# Substitutions in a minibinder against a DUF2796 protein

The surface covered on this DUF2796 domain-containing protein consists mainly of a helix and a neighboring β-strand, with nonpolar side chains set among polar and charged ones. A 93-residue minibinder lays its own strands across it. All structures and binding effects here are computed, and none has been tested experimentally.

Target sequence: MKVTVLTAFALSAAGAALAQDMHQHDAHVHGRGALDIAVEGENILMELRAPGADIVGFEYPAREIEEKAAVAVALNLLSNPEDLFVLDAAAGCGFVAAEAELHGKKTQDDAQERDDDDKTELADSAEAGGHSEFHAEFVLSCDHIERLKTISLNYFKAFERAEALEVQAISDKGSFSAELTRDAPVLKLEGRI

Starting binder: MKYFAILIFDDNEYELYENLTLEEVLEILEEGELAIIIEADEDEDDDDDDYDDFDMKMIRLPGYNLYLAEVTYGDRTYRSFWYDGENVFRRVR

This is the structural model for those sequences.
């Protein structure tokens, strides 16, 4: 019972939640978020997913008041997408809806019997519920979408811990992907939508 | 029961207020800035798992100058609603 391995065991973090949520493992590389874009007619739908580490600097559940405030401030920033994404004015695009939420580790799933099934040693950085993800959705309507050539991001300025966004875009002209970074924060759309 | 308020201004600046009574919250809501109100969890029961479950969602409809924040804290849900300079705060549980 002298269980040195039990440092992780003492933290036993009820990390059992890790074993269950296969569909919620998007974009979980710190510094790298995902931006999905769908263009349909004069409308653009955007979906942003970013690790909690990128947005608020932590991924455990917010407990302290300062942590809860950081979450609230971040969600407000994400709910003002015109401050994060700059589209060509000639296209006449406006945001008509924005939704942002924090997706945390689910509070226990009650399945405590699997408390060490796959819990290898990679979990020392993700102790008790170590993953959270911000999820934002935006709807845009454009008067002249054919004039939209670029989307420039202030996202990296707003979230200093974010390093890259992996973009997936689809329209009736097909699909493409791109990587945007702090040093190259411009998505080129001309000829692709 | 204590509350925490985040007032968010048009220039993306904010102010944090701590240890508010409900009366103080109501005074803040009358100021007309976007206010997100969070209940402090100091008085939760001993079950650590339940009081750590803080989630939040924010919805904005720019064409109506409207914000809705929904805060879930354990098994309680609160909504802050800001419309054209007026706040409403209510527990929805």

Each candidate is made from, and compared with, the best design so far; its substitutions carry forward only where stated. Residues belong to the binder unless marked as the target's.

## F54→L

Problem: What happens to binding when the binder carries F54→L?

Solution: Predicted binding deteriorates. On strand 4, F54 rests against target A62, K68 and V71. Leucine may be too small to span that patch, though the candidate has no reliable pose to confirm this.

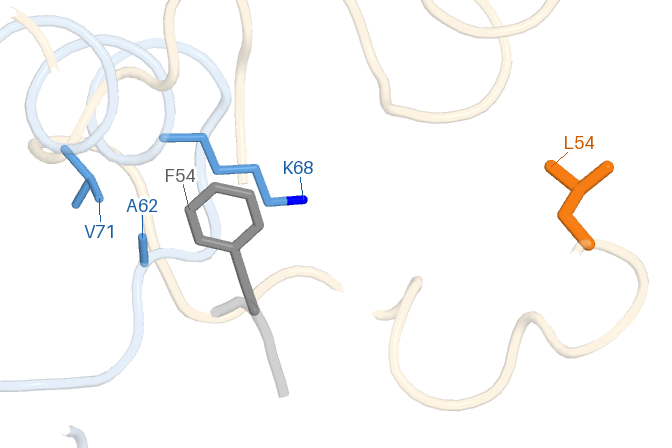
F54→L overlaid on the earlier pose, with the old side chain gray, the new orange, and target A62, K68 and V71 blue. Each close-up shows one of several predicted models, with close polar atoms joined by dashes; the text goes by what most predictions agree on, which may be fewer bonds.

## E39→Y

Problem: True or false: E39→Y would boost affinity.

Solution: False; predicted affinity goes down. E39, on strand 3, has no lasting target contact, and the candidate cannot be placed confidently, so contacts leave the loss unexplained.

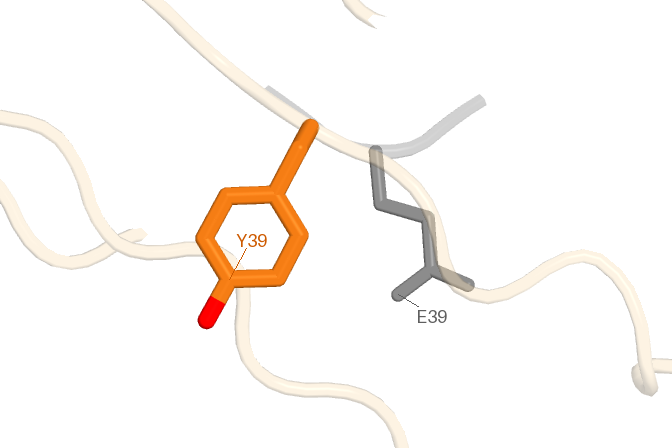
E39→Y, with no target residue near enough to draw.

## E42→D/Y73→Q

Problem: Describe the change in predicted affinity resulting from E42→D/Y73→Q.

Solution: Predicted affinity rises sharply, and both substitutions are kept. Loop position 42 makes no stable contact with either acid. On strand 5, Y73 presses against and hydrogen-bonds to target K68, which glutamine only grazes. Elsewhere, N12 gains a hydrogen bond to target N76, while M58 leaves target S79. These changes do not readily explain so large a gain, and neither substitution can take sole credit.

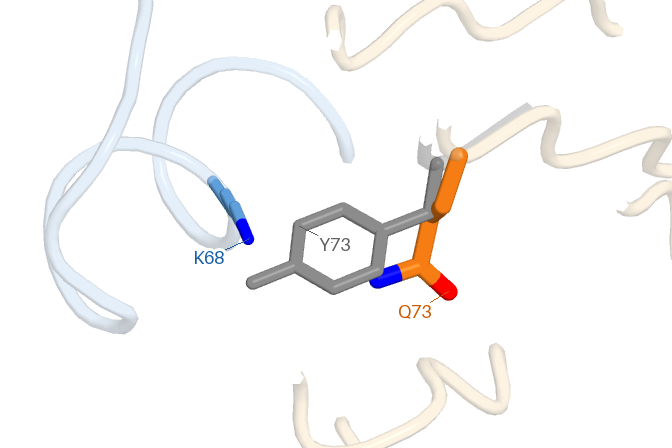
Y73→Q beside target K68.

## M56→A

Problem: With M56→A, is binding tightened or loosened?

Solution: Loosened, as modeled. On strand 4, alanine preserves the backbone hydrogen bond to target L102 but gives up methionine's packing against target A72 and L75, probably leaving a hydrophobic gap. P62 also loses target V96.

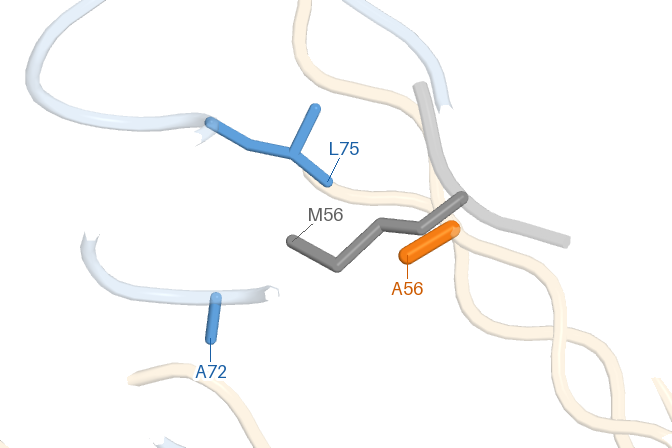
M56→A beside target A72 and L75.

## I8→Y/D53→N

Problem: What happens to binding with I8→Y/D53→N?

Solution: Binding is expected to deteriorate greatly, and no dependable pose emerges. I8, on strand 1, lies against target N76, while loop residue D53 merely brushes target K106 and T107. Tyrosine may crowd the helix, but its effect cannot be separated from the lost charge.

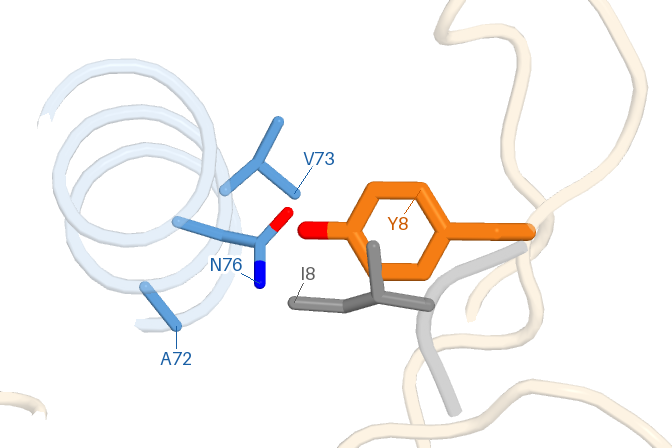
I8→Y beside target A72, V73 and N76.

## F4→Y/I36→E

Problem: True or false: F4→Y/I36→E would raise affinity.

Solution: False; computed affinity drops steeply, leaving the pose uncertain. F4, on strand 1, covers target I65, and I36, on strand 3, covers target A72. Both substitutions bring polar groups to nonpolar contacts. Burying glutamate's charge could be especially costly, although either change may contribute.

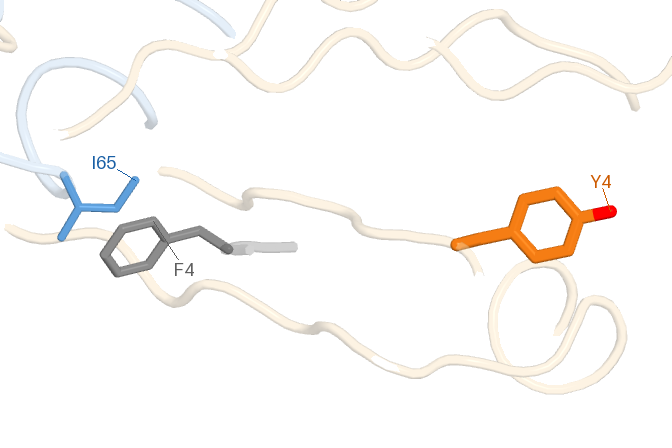
F4→Y overlaid on the earlier pose beside target I65.

## R60→N

Problem: Describe how predicted affinity responds to R60→N.

Solution: It falls sharply. From strand 4, R60 contacts target S79, hydrogen-bonds to target N80, forms a salt bridge with target E82 and pairs backbones with target A98. Short, neutral asparagine may cover this polar patch poorly, but its placement is unresolved.

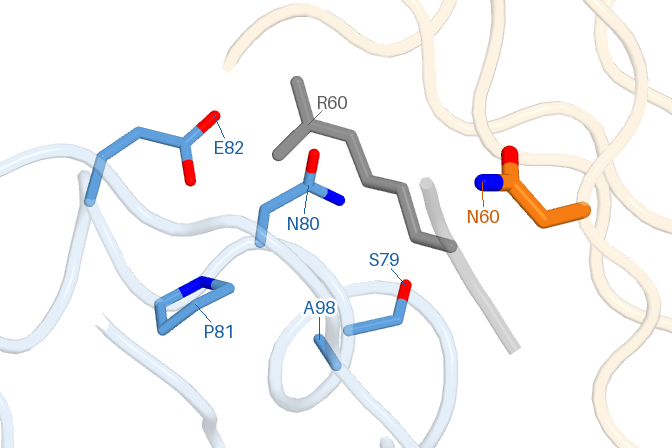
R60→N overlaid on the earlier pose near target S79, N80, E82 and A98.

## R60→H

Problem: Does R60→H tighten or loosen binding?

Solution: Predicted binding tightens, and H60 carries forward. Histidine forfeits the salt bridge to target E82, keeps the hydrogen bonds to target N80 and A98, and adds one to the backbone of target S79. M58 regains target S79, while N12 loses its bond to target N76 and P62 leaves target V96. Since histidine is also mostly neutral, its advantage over asparagine suggests that shape and hydrogen-bond geometry matter more here than charge.

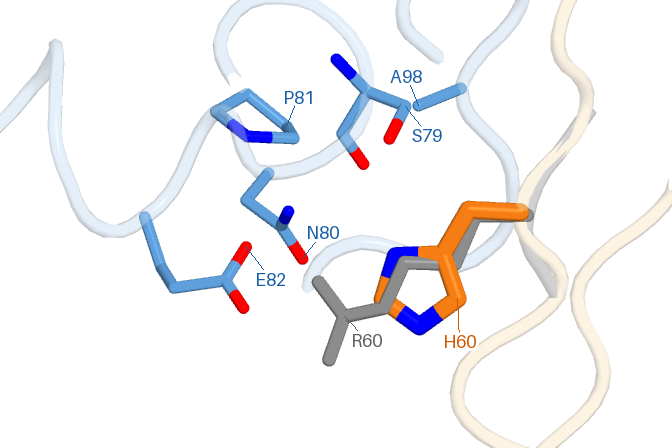
R60→H near target S79, N80, E82 and A98.

## I36→M/D55→M

Problem: What happens to binding when the binder carries I36→M/D55→M?

Solution: Modeled binding deteriorates. M36 still meets target A72, and position 55, on strand 4, still only skims the target strand. The binder shifts, however: I6 and I8 gain target A72, M56 trades target L75 for target V71, F54 loses target V71, and Y67 stops packing against target N80. The rearranged fit is apparently poorer, with neither substitution singled out.

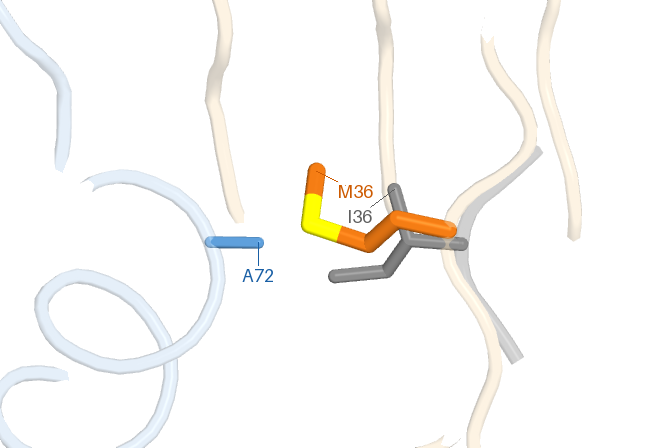
I36→M beside target A72, with the old binder overlaid on the new pose.

## I6→M

Problem: True or false: I6→M would increase affinity.

Solution: False; predicted affinity goes down. On strand 1, I6 sits against target A69. Methionine also reaches target A72 and V73, but I36 loses its hold on target A72. The longer, more flexible chain may simply displace a useful neighbor.

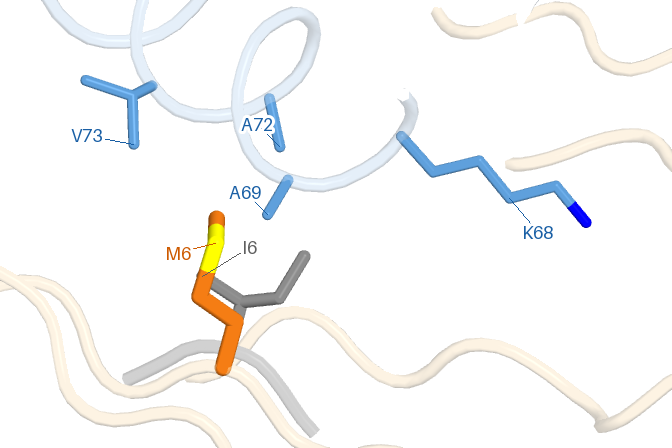
I6→M beside target K68, A69, A72 and V73.

## N12→W/Y67→M

Problem: Describe the effect of N12→W/Y67→M on predicted affinity.

Solution: Predicted affinity falls. On strand 2, tryptophan keeps asparagine's contact with target L77 and adds target D83 and A158. On strand 5, methionine loses tyrosine's packing and hydrogen bond with target N80, and M58 slips off target S79. Those losses may outweigh the added surface.

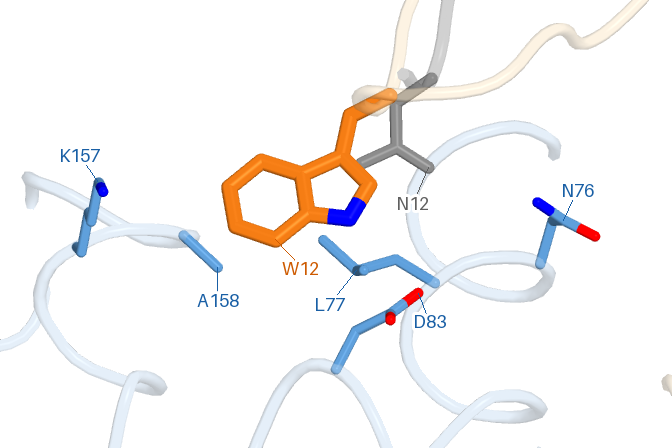
N12→W near target L77, D83 and A158.

## D41→Y/F54→L

Problem: With D41→Y/F54→L, is binding tightened or loosened?

Solution: Loosened, according to the prediction. Loop residue D41 forms a salt bridge with target K68, whereas tyrosine finds no regular partner. L54 retains target K68 but misses target V71, again suggesting insufficient reach. I6 gains target A72 and M56 gains target V71, but N12 loses target L77. Either substitution could be responsible.

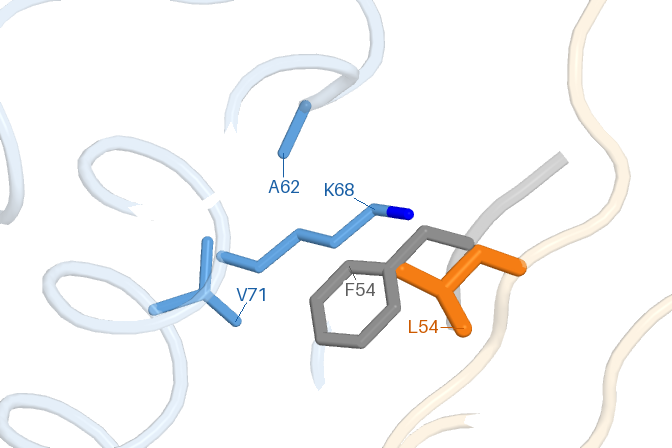
F54→L beside target A62, K68 and V71.

## H60→W/P62→V

Problem: What happens to binding with H60→W/P62→V?

Solution: Predicted binding deteriorates severely, with no trustworthy pose. H60 hydrogen-bonds to target S79, N80 and A98, while loop residue P62 lightly touches target F95, V96 and A97. Tryptophan may be too bulky, or removing proline may slacken the loop.

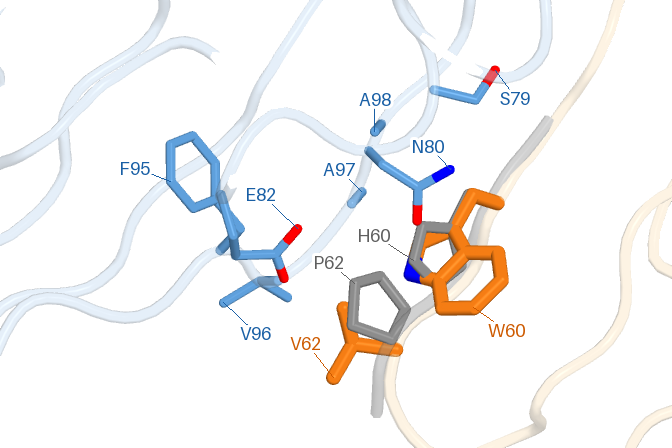
H60→W/P62→V near target S79, N80 and F95 through A98.

## F4→H/D41→N

Problem: True or false: F4→H/D41→N would boost affinity.

Solution: True, predicted affinity goes up, and both are kept. H4 maintains the ring contact with target I65. N41 gives up the salt bridge to target K68, but D42 takes it over. I8 also gains target V73, and I38 gains target I65. The pair may seat the binder better on the helix, though their separate contributions are unknown.

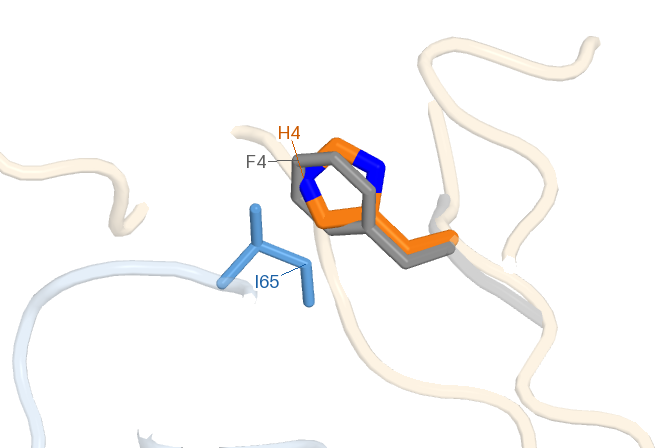
F4→H beside target I65.

## N12→I/M58→W

Problem: Describe the change in predicted affinity with N12→I/M58→W.

Solution: It falls steeply, and the binder's placement becomes uncertain. N12 touches target L77. M58, on strand 4, nestles among target L75, N76 and S79 and pairs backbones with target A100. A rigid indole could pry the strands apart, although isoleucine may share the blame.

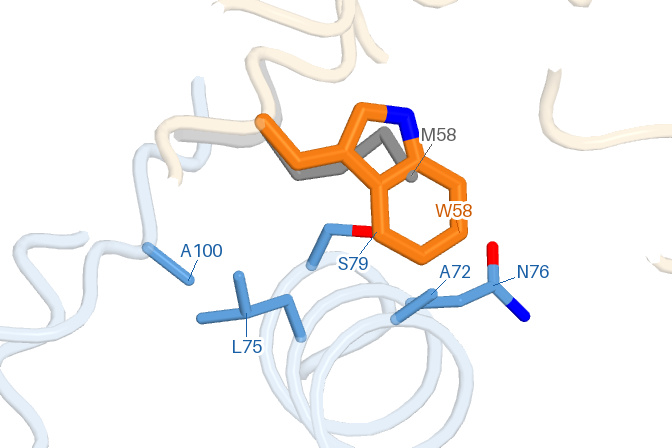
M58→W overlaid on the earlier pose near target L75, N76, S79 and A100.

## D42→E/D84→N

Problem: Does D42→E/D84→N tighten or loosen binding?

Solution: Seemingly neither; predicted binding stays about level, so neither is kept. D42's salt bridge with target K68 gives way to glancing contacts with target R63 and K68. Loop position 84 has no consistent target partner before or after. This bridge appears dispensable.

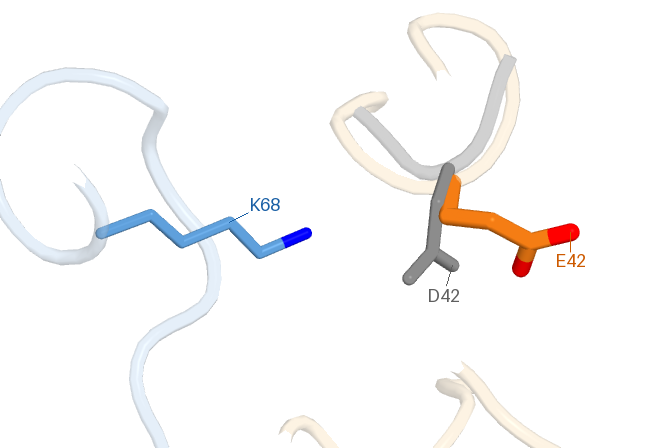
D42→E beside target K68.

## M56→R/Y67→L

Problem: What happens to binding when the binder carries M56→R/Y67→L?

Solution: Computed binding deteriorates greatly, and no convincing pose remains. Arginine brings charge to where methionine meets nonpolar target A72 and L75, while leucine lacks the hydroxyl that tyrosine offers target N80. Both are plausible penalties.

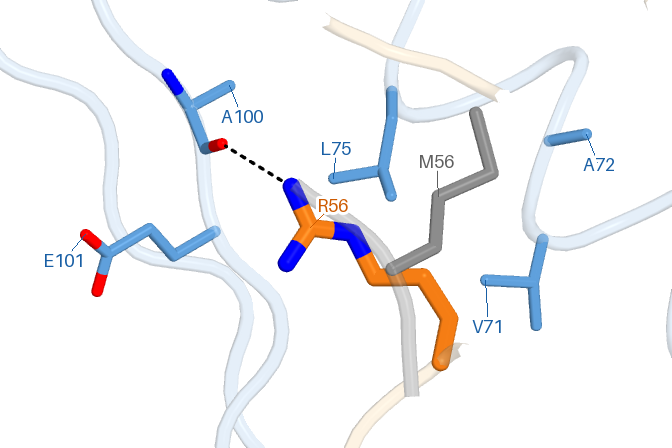
M56→R near target V71, A72 and L75.

## M56→F

Problem: True or false: M56→F would raise affinity.

Solution: False; predicted affinity drops sharply. Phenylalanine keeps the backbone bond to target L102 and contacts target V71, L75 and L102, but loses target A72. The binder shifts, and D42's bridge to target K68 breaks. Hydrophobicity alone seems insufficient: the rigid ring probably cannot settle as methionine does.

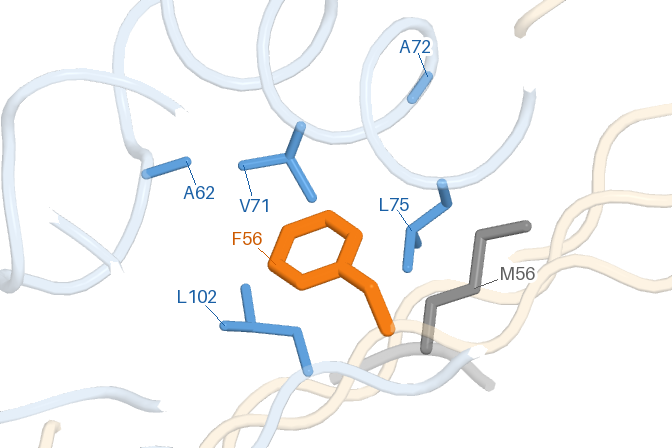
M56→F near target V71, A72, L75 and L102.

## What this target wants from a binder

The best design overall carries F4→H/D41→N/E42→D/R60→H/Y73→Q. Its interface is modeled with confidence, and it is predicted to bind far better than the start.

Final binder: MKYHAILIFDDNEYELYENLTLEEVLEILEEGELAIIIEANDDEDDDDDDYDDFDMKMIHLPGYNLYLAEVTQGDRTYRSFWYDGENVFRRVR

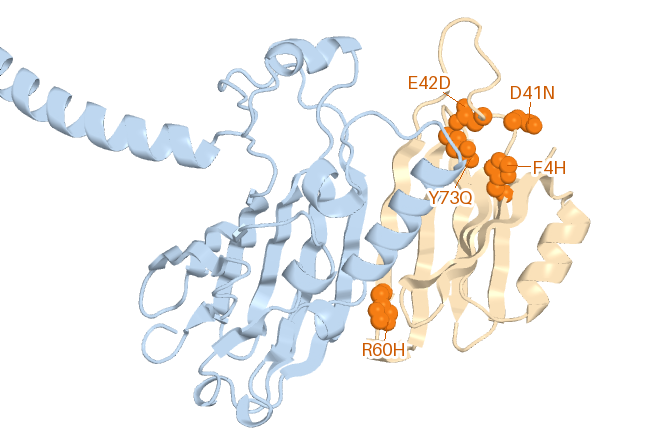
The final complex, with the target pale blue, the binder pale orange and the substituted side chains as orange spheres.

The predictions favor a paired strand, with the backbones of binder positions 56, 58 and 60 bonded to target L102, A100 and A98. Flexible, nonpolar methionines at 56 and 58 reach the helix, while K57 forms a salt bridge with target E99. Near target S79 and N80, the favored hydrogen-bonding partners are H60 and Y67.

Along the helix, the predictions favor phenylalanine at 54 and isoleucines at 6, 8 and 36. Histidine at 4 and glutamine at 73 are also favored, though the evidence for them, as for positions 8, 36, 58 and 67, comes only from paired substitutions.

They argue against shrinking 54 or 56, putting a large ring or a charge into the packed center, and using asparagine at 60. Extra contacts and individual salt bridges appear to count for less than side chains that fit without disturbing their neighbors.